The target was a MarR family transcriptional regulator from Alphaproteobacteria.

Target sequence: MEEIAAFGVLGNRLGLQLHYADVRVMAGLSARLAPLGVTPARATAIVYIGLHPGCDQTTLGRALGVNRASTVKAVDEMEALGAIERRPGRDRRTNALHLTAAGEALRARIEQETAVHDQEAFAALTAAERDQLSLLLAKLR

Starting nanobody, numbered sequentially along the chain: QLQLVESGGGLVQAGGSMRLSCAASRNIEFYAVGWHRQAPGKQRELVAKIFIGYIEYADSVKGRFTISRDNTKNTVYLQMNSLKVEDTAVYYCAAENFAEDEIYWGQGTQVTVSS

In silico complex, binder last:
């Protein structure tokens, strides 16, 4: 599929090239995570909570780049399914988020599948090219 | 397209035991699978839920009911002991996960506890 080539001059803009590469990579990630019953967004949230046990919803939302309402919905869904639990936070107006044992098992599988996906999605690049891409992307953030 | 089929319901004397099964048409390892029940004139309520190693029970059934699963058979079970007349209801199996907006429901199986 040559969607980028169909845009003429616009197809030569790096932003559009990056966008279409992202679309393809993320579609592959979604497909790989689907048997685990998670979207990439929920997978990211689960991994983040596992790495930062005790984080609150505000911190999670900021890290994920999503608004408060979306963050609340995500936390409620993860709790209802049994992947996370709320514990009393340091400030009684907030709750500390922790993975349950089930959430940790799911996190381990997510981390495993994302590692395999990363190797597959970038298989057309040499190791040196992947290192260079990583450095270039870091300059844009 | 996930199909759930309940079995094992029927008539039982108060104090008796019964085991319900929920057979899934495909792998449900990463689904939260629950048993719900609806008594005549009442709202459907969660009875028990299992998600990987996480298990939750309604207060009214704790200590009497046990939920379990066999992933090799794609089946979730509800062992019901010390049954009471109040446990009389249609029991439904439900499955959901994070990736799908839809909750999948079985057809239900009647459990009747006579005194």
């Amino acid at each position: 599929m040559e969607e980028i080539a169909a845009f003429g001059v616009l197809g030569n803009r790096l932003g559009l090239q990056l966008h279409y590469a992202d679309v393809r990579v993320m579609a592959g990630l979604s497909a790989r995570l689907a048997p685990l019953g998670v979207t990439p967004a929920r997978a990211t949230a689960i991994v983040y909570i596992g790495l930062h046990p005790g984080c609150d919803q505000t911190t999670l939302g900021r890290a994920l780049g999503v608004n408060r309402a979306s963050t609340v919905k995500a936390v409620d869904e993860m709790e209802a399914l049994g992947a996370i639990e709320r514990r009393p936070g340091r400030d009684r107006r907030t709750n500390a988020l922790h993975l349950t044992a089930a959430g940790e098992a799911l996190r381990a599988r997510i981390e495993q599948e994302t590692a395999v996906h990363d190797q597959e999605a970038f298989a057309a690049l040499t190791a040196a090219e992947r290192d260079q891409l990583s450095l270039l992307l870091a300059k844009l953030r | 397209q996930l199909q759930l089929v309940e079995s094992g319901g029927g008539l039982v004397q108060a104090g008796g035991s019964m085991r319900l099964s929920c057979a899934a048409s495909r792998n449900i390892e990463f689904y939260a699978v629950g048993w719900h029940r609806q008594a005549p004139g009442k709202q459907r309520e969660l009875v028990a839920k299992i998600f990987i190693g996480y298990i939750e029970y309604a207060d009214s059934v704790k200590g009497r009911f046990t939920i379990s699963r066999d992933n090799t058979k794609n089946t979730v079970y509800l062992q019901m002991n010390s049954l009471k007349v109040e446990d009389t209801a249609v029991y439904y199996c439900a499955a959901e996960n994070f990736a799908e907006d839809e909750i999948y429901w079985g057809q239900g199986t009647q459990v009747t506890v006579s005194s």

Every structure here, and every gain, loss or tie, was computed rather than measured.

## Position 97, threonine

We begin in the binder's CDR3, where the p.Asn97Thr edit seemed to hurt predicted binding. Neither the starting design nor this variant could be placed reliably on the target, so contacts could not tell us why. The starting design remained our template, the best design so far, on which the next edit was made.

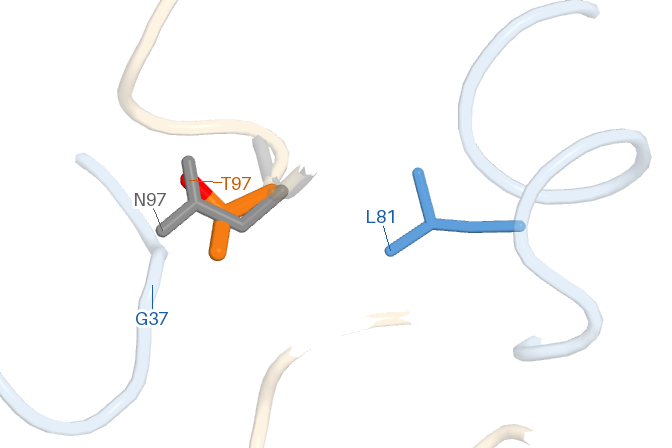
The p.Asn97Thr edit, with the old side chain in gray, the new one in orange, and target residues Gly37 and Leu81 in blue. These views use one predicted model apiece and draw its polar contacts as dashes; the description keeps to bonds found in a majority of the models.

## Positions 51 and 97

Given p.Phe51Tyr in CDR2 and p.Asn97Met in CDR3, predicted binding dropped. One edit added a hydroxyl to a ring, and the other replaced a short amide with a longer, nonpolar chain. With no trustworthy pose before or after, neither could be singled out, and both were left behind.

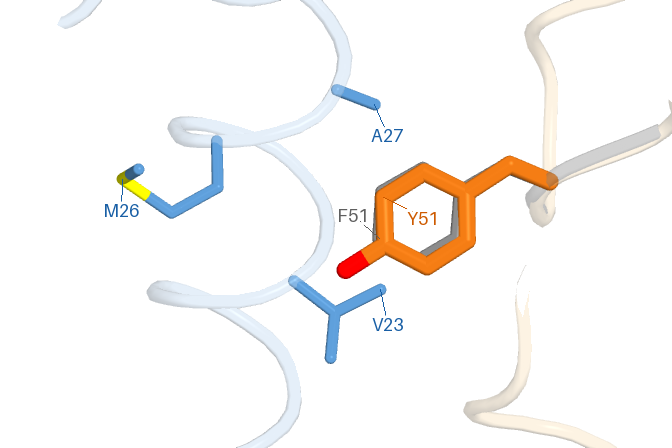
The p.Phe51Tyr edit, with the old binder laid onto the new pose, near target Val23, Met26 and Ala27.

## Position 30

Next, p.Phe30Ser in CDR1 was evaluated, and the prediction was unfavorable. Trading a large aromatic group for a small polar one may have removed useful hydrophobic surface, although the binder's placement was still too uncertain to show that. The template kept Phe30.

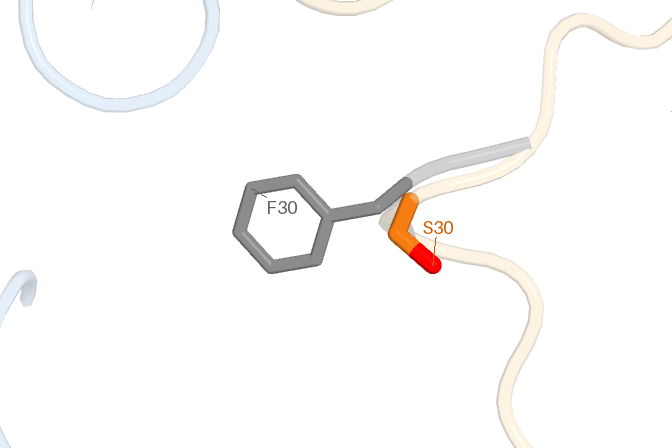
The p.Phe30Ser edit, with the old binder laid onto the new pose and no target residue close enough to draw.

## Positions 51 and 98

Carrying p.Phe51His in CDR2 and p.Phe98Pro in CDR3, the nanobody was predicted to be a weaker binder than the template. Both phenyl rings were gone, and proline also restricted the backbone and removed its amide hydrogen. Any of these could have mattered, but there was no dependable pose to consult. Neither edit was kept.

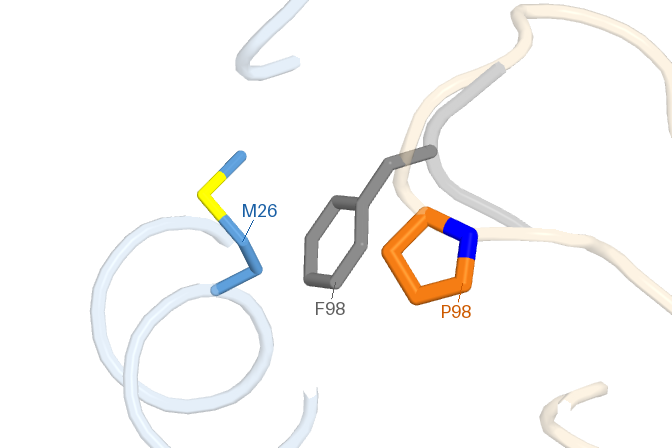
The p.Phe98Pro edit, with the old binder overlaid on the new pose, near target Met26.

## Position 53

With p.Gly53Thr in CDR2, modelled binding improved. The binder now took up a credible position on the target, with its Thr53 hydrogen-bonded to the backbone of target Ala102, in a helix. Threonine offers a hydroxyl and is less flexible than glycine, so it may have both anchored and steadied the loop. This variant became the template.

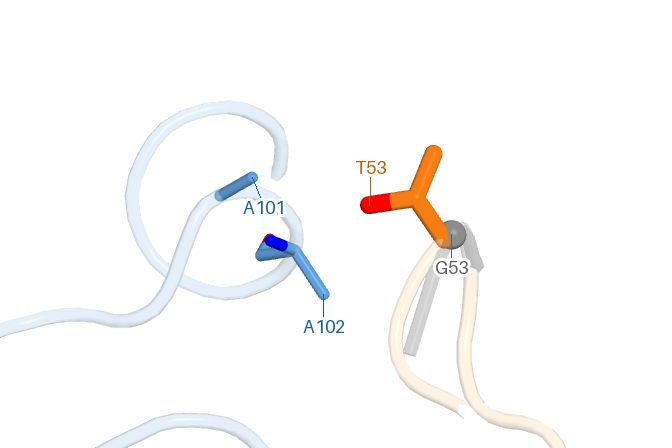
The p.Gly53Thr edit beside target Ala101 and Ala102.

## Positions 30 and 98

Here was the call for p.Phe30Tyr in CDR1 together with p.Phe98Leu in CDR3: predicted binding was sharply up. The binder's Phe30 had rested against target Leu36, Leu106 and Arg109. Tyrosine preserved that packing and added a hydrogen bond to Arg109, a sensible match for a patch that mixes leucines with a polar group.

The binder's Leu98, like the phenylalanine before it, made a backbone-to-backbone hydrogen bond with target Gly37 and nestled among Val38, Arg42, Glu77, Met78 and Leu81. It no longer reached target Ala83 or Leu106, and the binder's Glu96 lost its packing against target Leu81. The added hydrogen bond or an easier fit for leucine might explain the gain, but the edits came as a pair. Both entered the template.

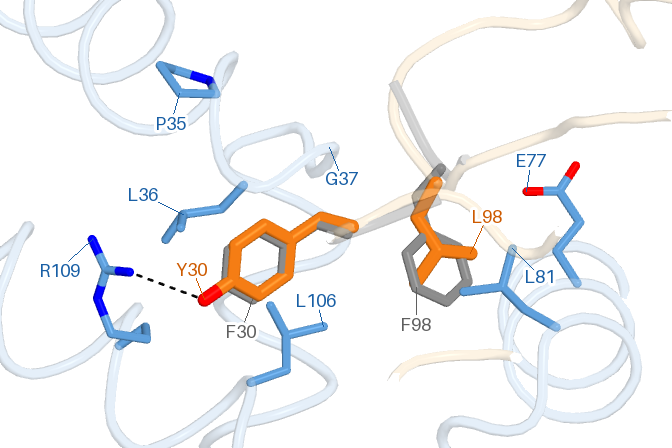
The p.Phe98Leu and p.Phe30Tyr edits among target Pro35, Leu36, Gly37, Glu77, Leu81, Leu106 and Arg109.

## Position 98

The p.Leu98Ile edit in CDR3 seemed to hurt badly in the prediction. Leucine had occupied the pocket around target Val38, Met78 and Leu81 while its backbone bonded to Gly37. With isoleucine, the binder had no reliable placement at all. The two residues are the same size, but isoleucine branches closer to the backbone, which plausibly made it hard to satisfy the pocket and the bond together. Leu98 stayed.

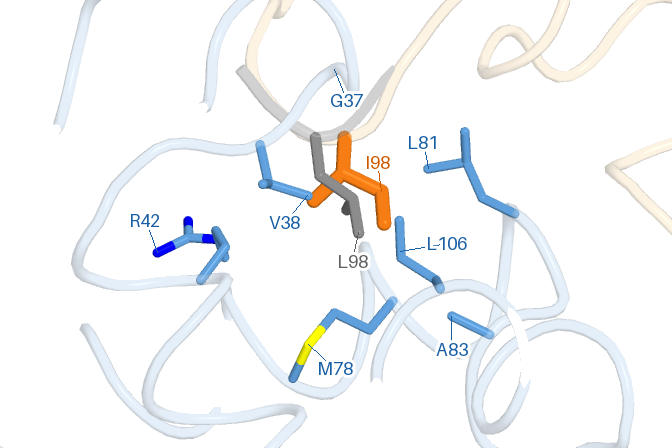
The p.Leu98Ile edit with target Gly37, Val38, Arg42, Met78, Leu81, Ala83 and Leu106.

## Positions 52 and 53

Given p.Ile52Trp and p.Thr53Met, both in CDR2, computed binding fell steeply. In the template, Ile52 lay against target Ala102 and Thr53 bonded to that residue's backbone. After the edits, the pose became uncertain. Tryptophan may have been too bulky beside the helix, or the threonine hydroxyl may have been missed. This variant could not separate the two, and it was set aside.

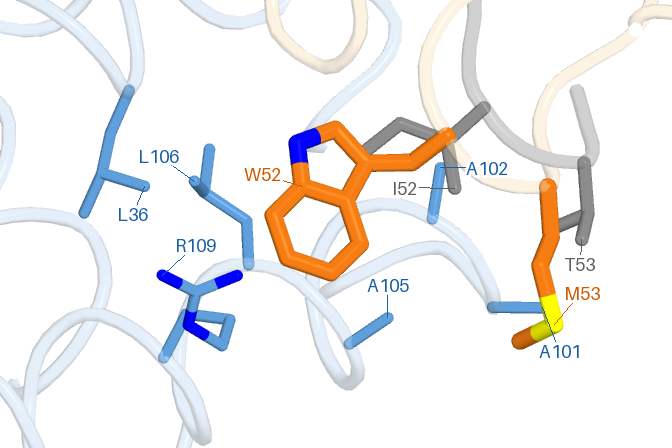
The p.Ile52Trp and p.Thr53Met edits with target Leu36, Ala101, Ala102, Ala105, Leu106 and Arg109.

## Position 96

The charge reversal p.Glu96Lys in CDR3 was evaluated, and the computed verdict was favorable. Glutamate and lysine alike only grazed target Leu81, so direct contact did not explain it. Elsewhere, though, the binder's Asp101 gained a salt bridge with target Lys73. Perhaps a positive charge in this acidic loop eased internal repulsion and let Asp101 reach its partner. Lys96 joined the template.

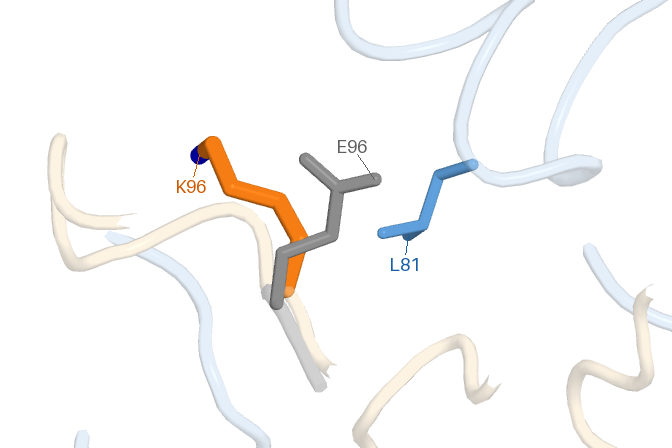
The p.Glu96Lys edit near target Leu81.

## Positions 30 and 52

Carrying p.Tyr30Phe in CDR1 and p.Ile52Leu in CDR2, the nanobody was expected to bind much like the template. Phe30 gave up the hydrogen bond to target Arg109 but packed against that residue, along with Leu36 and Leu106. The binder's Leu52 kept the contact with target Ala102 and also reached Leu106. Either the hydrogen bond mattered little or the extra packing made up for it. The template was unchanged.

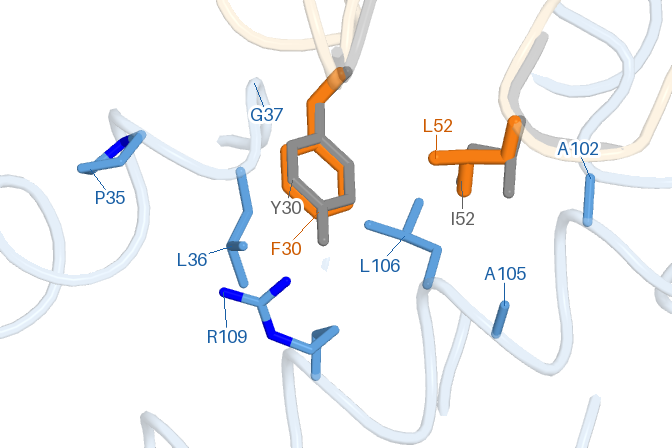
The p.Tyr30Phe and p.Ile52Leu edits with target Pro35, Leu36, Gly37, Ala102, Ala105, Leu106 and Arg109.

## Position 102

With p.Glu102Arg in the binder's CDR3, predicted binding held. Neither side chain made lasting contact with the target, which probably explains the indifference. Notice that making this loop more positive did not automatically help. The template retained Glu102.

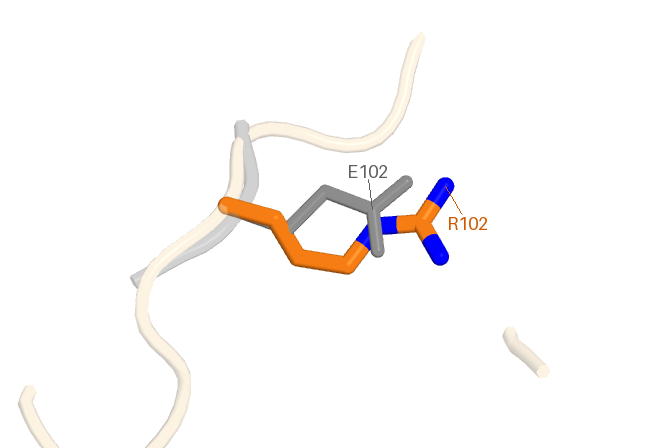
The p.Glu102Arg edit, with no target residue near enough to be shown.

## Position 97, histidine

Here was the call for p.Asn97His in CDR3: modelled binding was far down. Both asparagine and histidine sat against target Gly37, so the contacts alone did not account for the loss. Recall, however, that the neighboring binder backbone hydrogen-bonded to that same glycine. A bulkier ring might have strained this close approach. Asn97 remained.

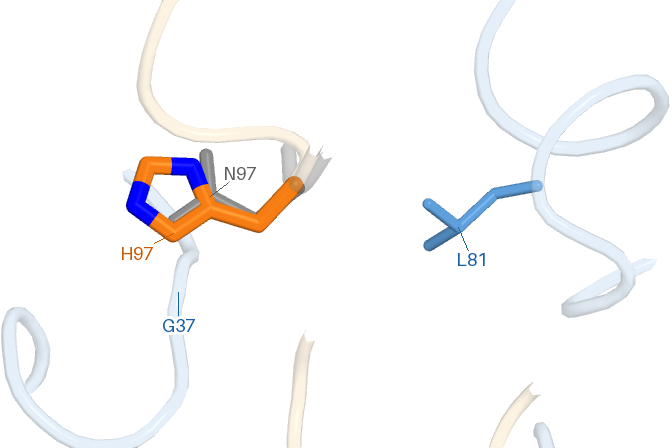
The p.Asn97His edit beside target Gly37 and Leu81.

## Position 54, phenylalanine

The p.Tyr54Phe edit in CDR2 seemed to do next to nothing to predicted binding. Either ring lay against target Gly82, in a loop. Glycine leaves its backbone open to a flat side chain, and the tyrosine hydroxyl apparently added little to that arrangement. The template kept Tyr54.

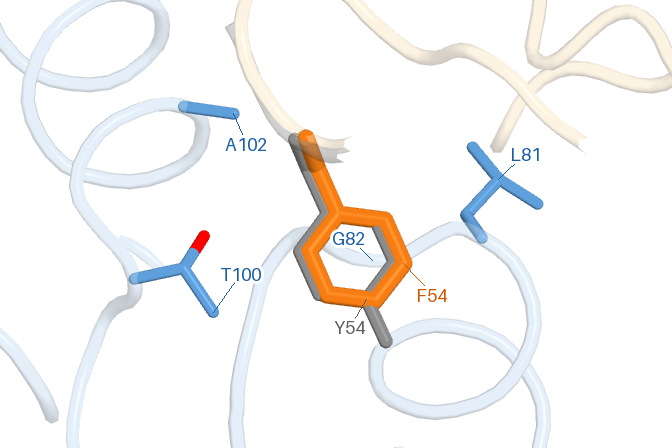
The p.Tyr54Phe edit with target Leu81, Gly82, Thr100 and Ala102.

## Position 101

Given p.Asp101Asn in CDR3, computed binding stayed about level. The binder's aspartate had formed a salt bridge with target Lys73, but it also sat near the negative charge of target Glu77. Neutral asparagine only brushed Lys73. Losing an attraction and a repulsion together may have left little net change, which cautions us against crediting the gain from Lys96 to this bridge alone. Asp101 was retained.

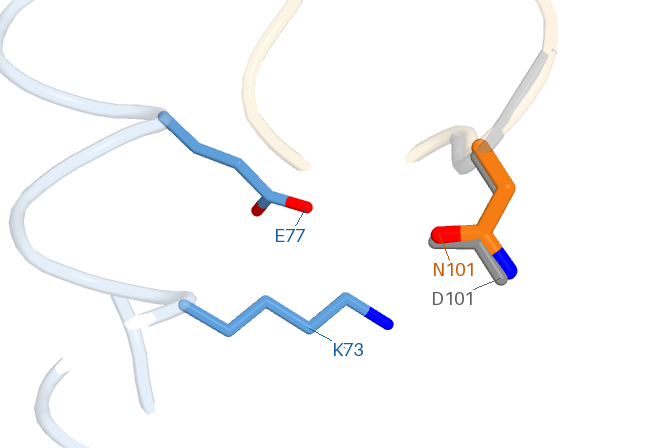
The p.Asp101Asn edit with target Lys73 and Glu77.

## Position 97, isoleucine

When p.Asn97Ile in CDR3 was evaluated, the prediction was unfavorable. Isoleucine still met target Gly37, as asparagine had, so again the contacts offered no explanation. Threonine, histidine and isoleucine had each now fared worse here, as had methionine alongside another edit. A reasonable inference is that asparagine's compact amide supported the loop's shape. It stayed in the template.

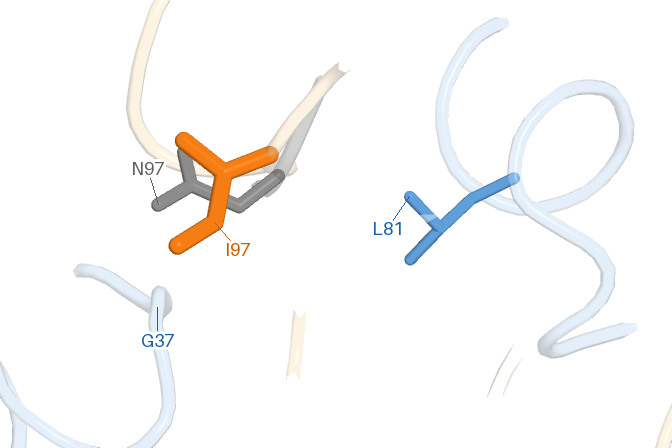
The p.Asn97Ile edit near target Gly37 and Leu81.

## Positions 30 and 32

Carrying p.Tyr30Val and p.Ala32Phe, both in CDR1, the nanobody was predicted to be a much weaker binder than the template. Tyr30 had covered target Leu36 and Leu106 and bonded to Arg109, while the binder's small Ala32 fitted against target Leu81. The variant had no convincing pose. Valine may have been too short, phenylalanine too large, or both. Neither edit was carried forward.

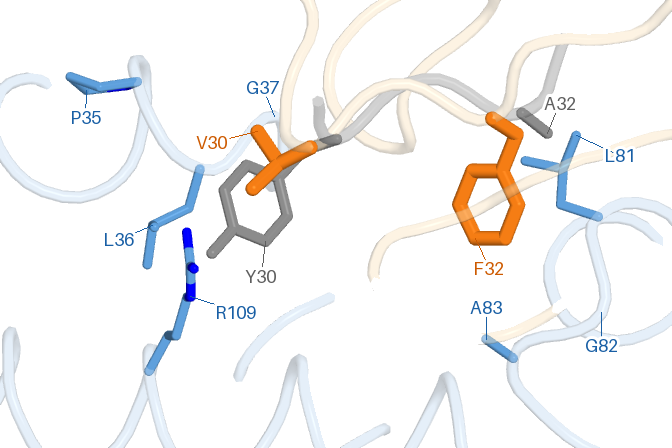
The p.Tyr30Val and p.Ala32Phe edits with target Pro35, Leu36, Gly37, Leu81, Gly82, Ala83 and Arg109.

## Position 54, histidine

With p.Tyr54His in CDR2, modelled binding held roughly steady. Histidine leaned on target Gly82 just as tyrosine and phenylalanine had, suggesting that this spot accepted flat rings of differing size and polarity. The template again kept Tyr54.

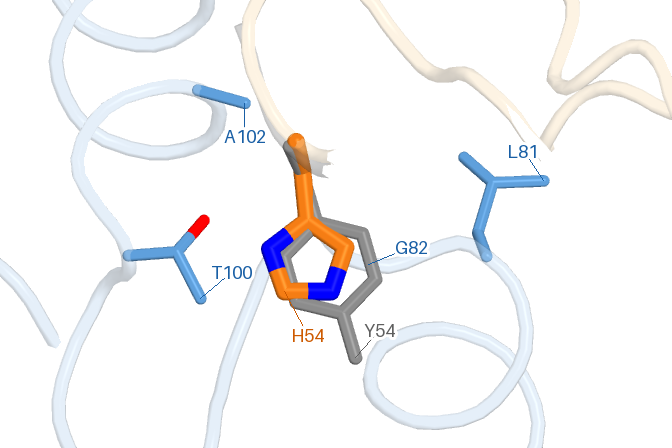
The p.Tyr54His edit with target Leu81, Gly82, Thr100 and Ala102.

## The overall best design

The best of the series carried p.Phe30Tyr, p.Gly53Thr, p.Glu96Lys and p.Phe98Leu. It was predicted to bind far better than the starting design, and its interface was modelled with confidence.

Final sequence: QLQLVESGGGLVQAGGSMRLSCAASRNIEYYAVGWHRQAPGKQRELVAKIFITYIEYADSVKGRFTISRDNTKNTVYLQMNSLKVEDTAVYYCAAKNLAEDEIYWGQGTQVTVSS

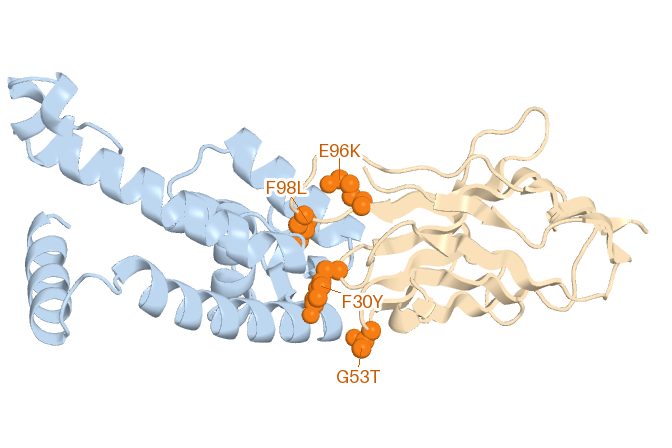
The whole final complex, with the target in pale blue, the binder in pale orange, and side chains that differ from the start as orange spheres.

So what did this target want from a binder? In CDR3, the predictions favored leucine at 98, seated among target Val38, Arg42, Glu77, Met78 and Leu81, with the backbones of binder Leu98 and Ala99 bonded to target Gly37. They preferred asparagine at binder position 97, and lysine over glutamate at 96, probably for indirect reasons.

In CDR1, the favored designs had an aromatic ring at 30 facing target Leu36, Leu106 and Arg109, and a small residue at 32 against target Leu81. In CDR2, they had threonine at 53 bonding to the backbone of target Ala102, and a medium aliphatic chain at 52. They also kept Phe51 against target Leu81, Gly82, Ala83 and Ala102, while the binder's Lys49, never varied, bonded to the backbone of target Ala80. Binder positions 54, 101 and 102 tolerated the replacements tried.

The predictions argued most directly against isoleucine at 98, serine at 30 and replacing Asn97. With less certainty, because those edits came in pairs, they also favored avoiding bulky rings at 32 and 52, more polar rings at 51, valine at 30, methionine at 53 and proline at 98.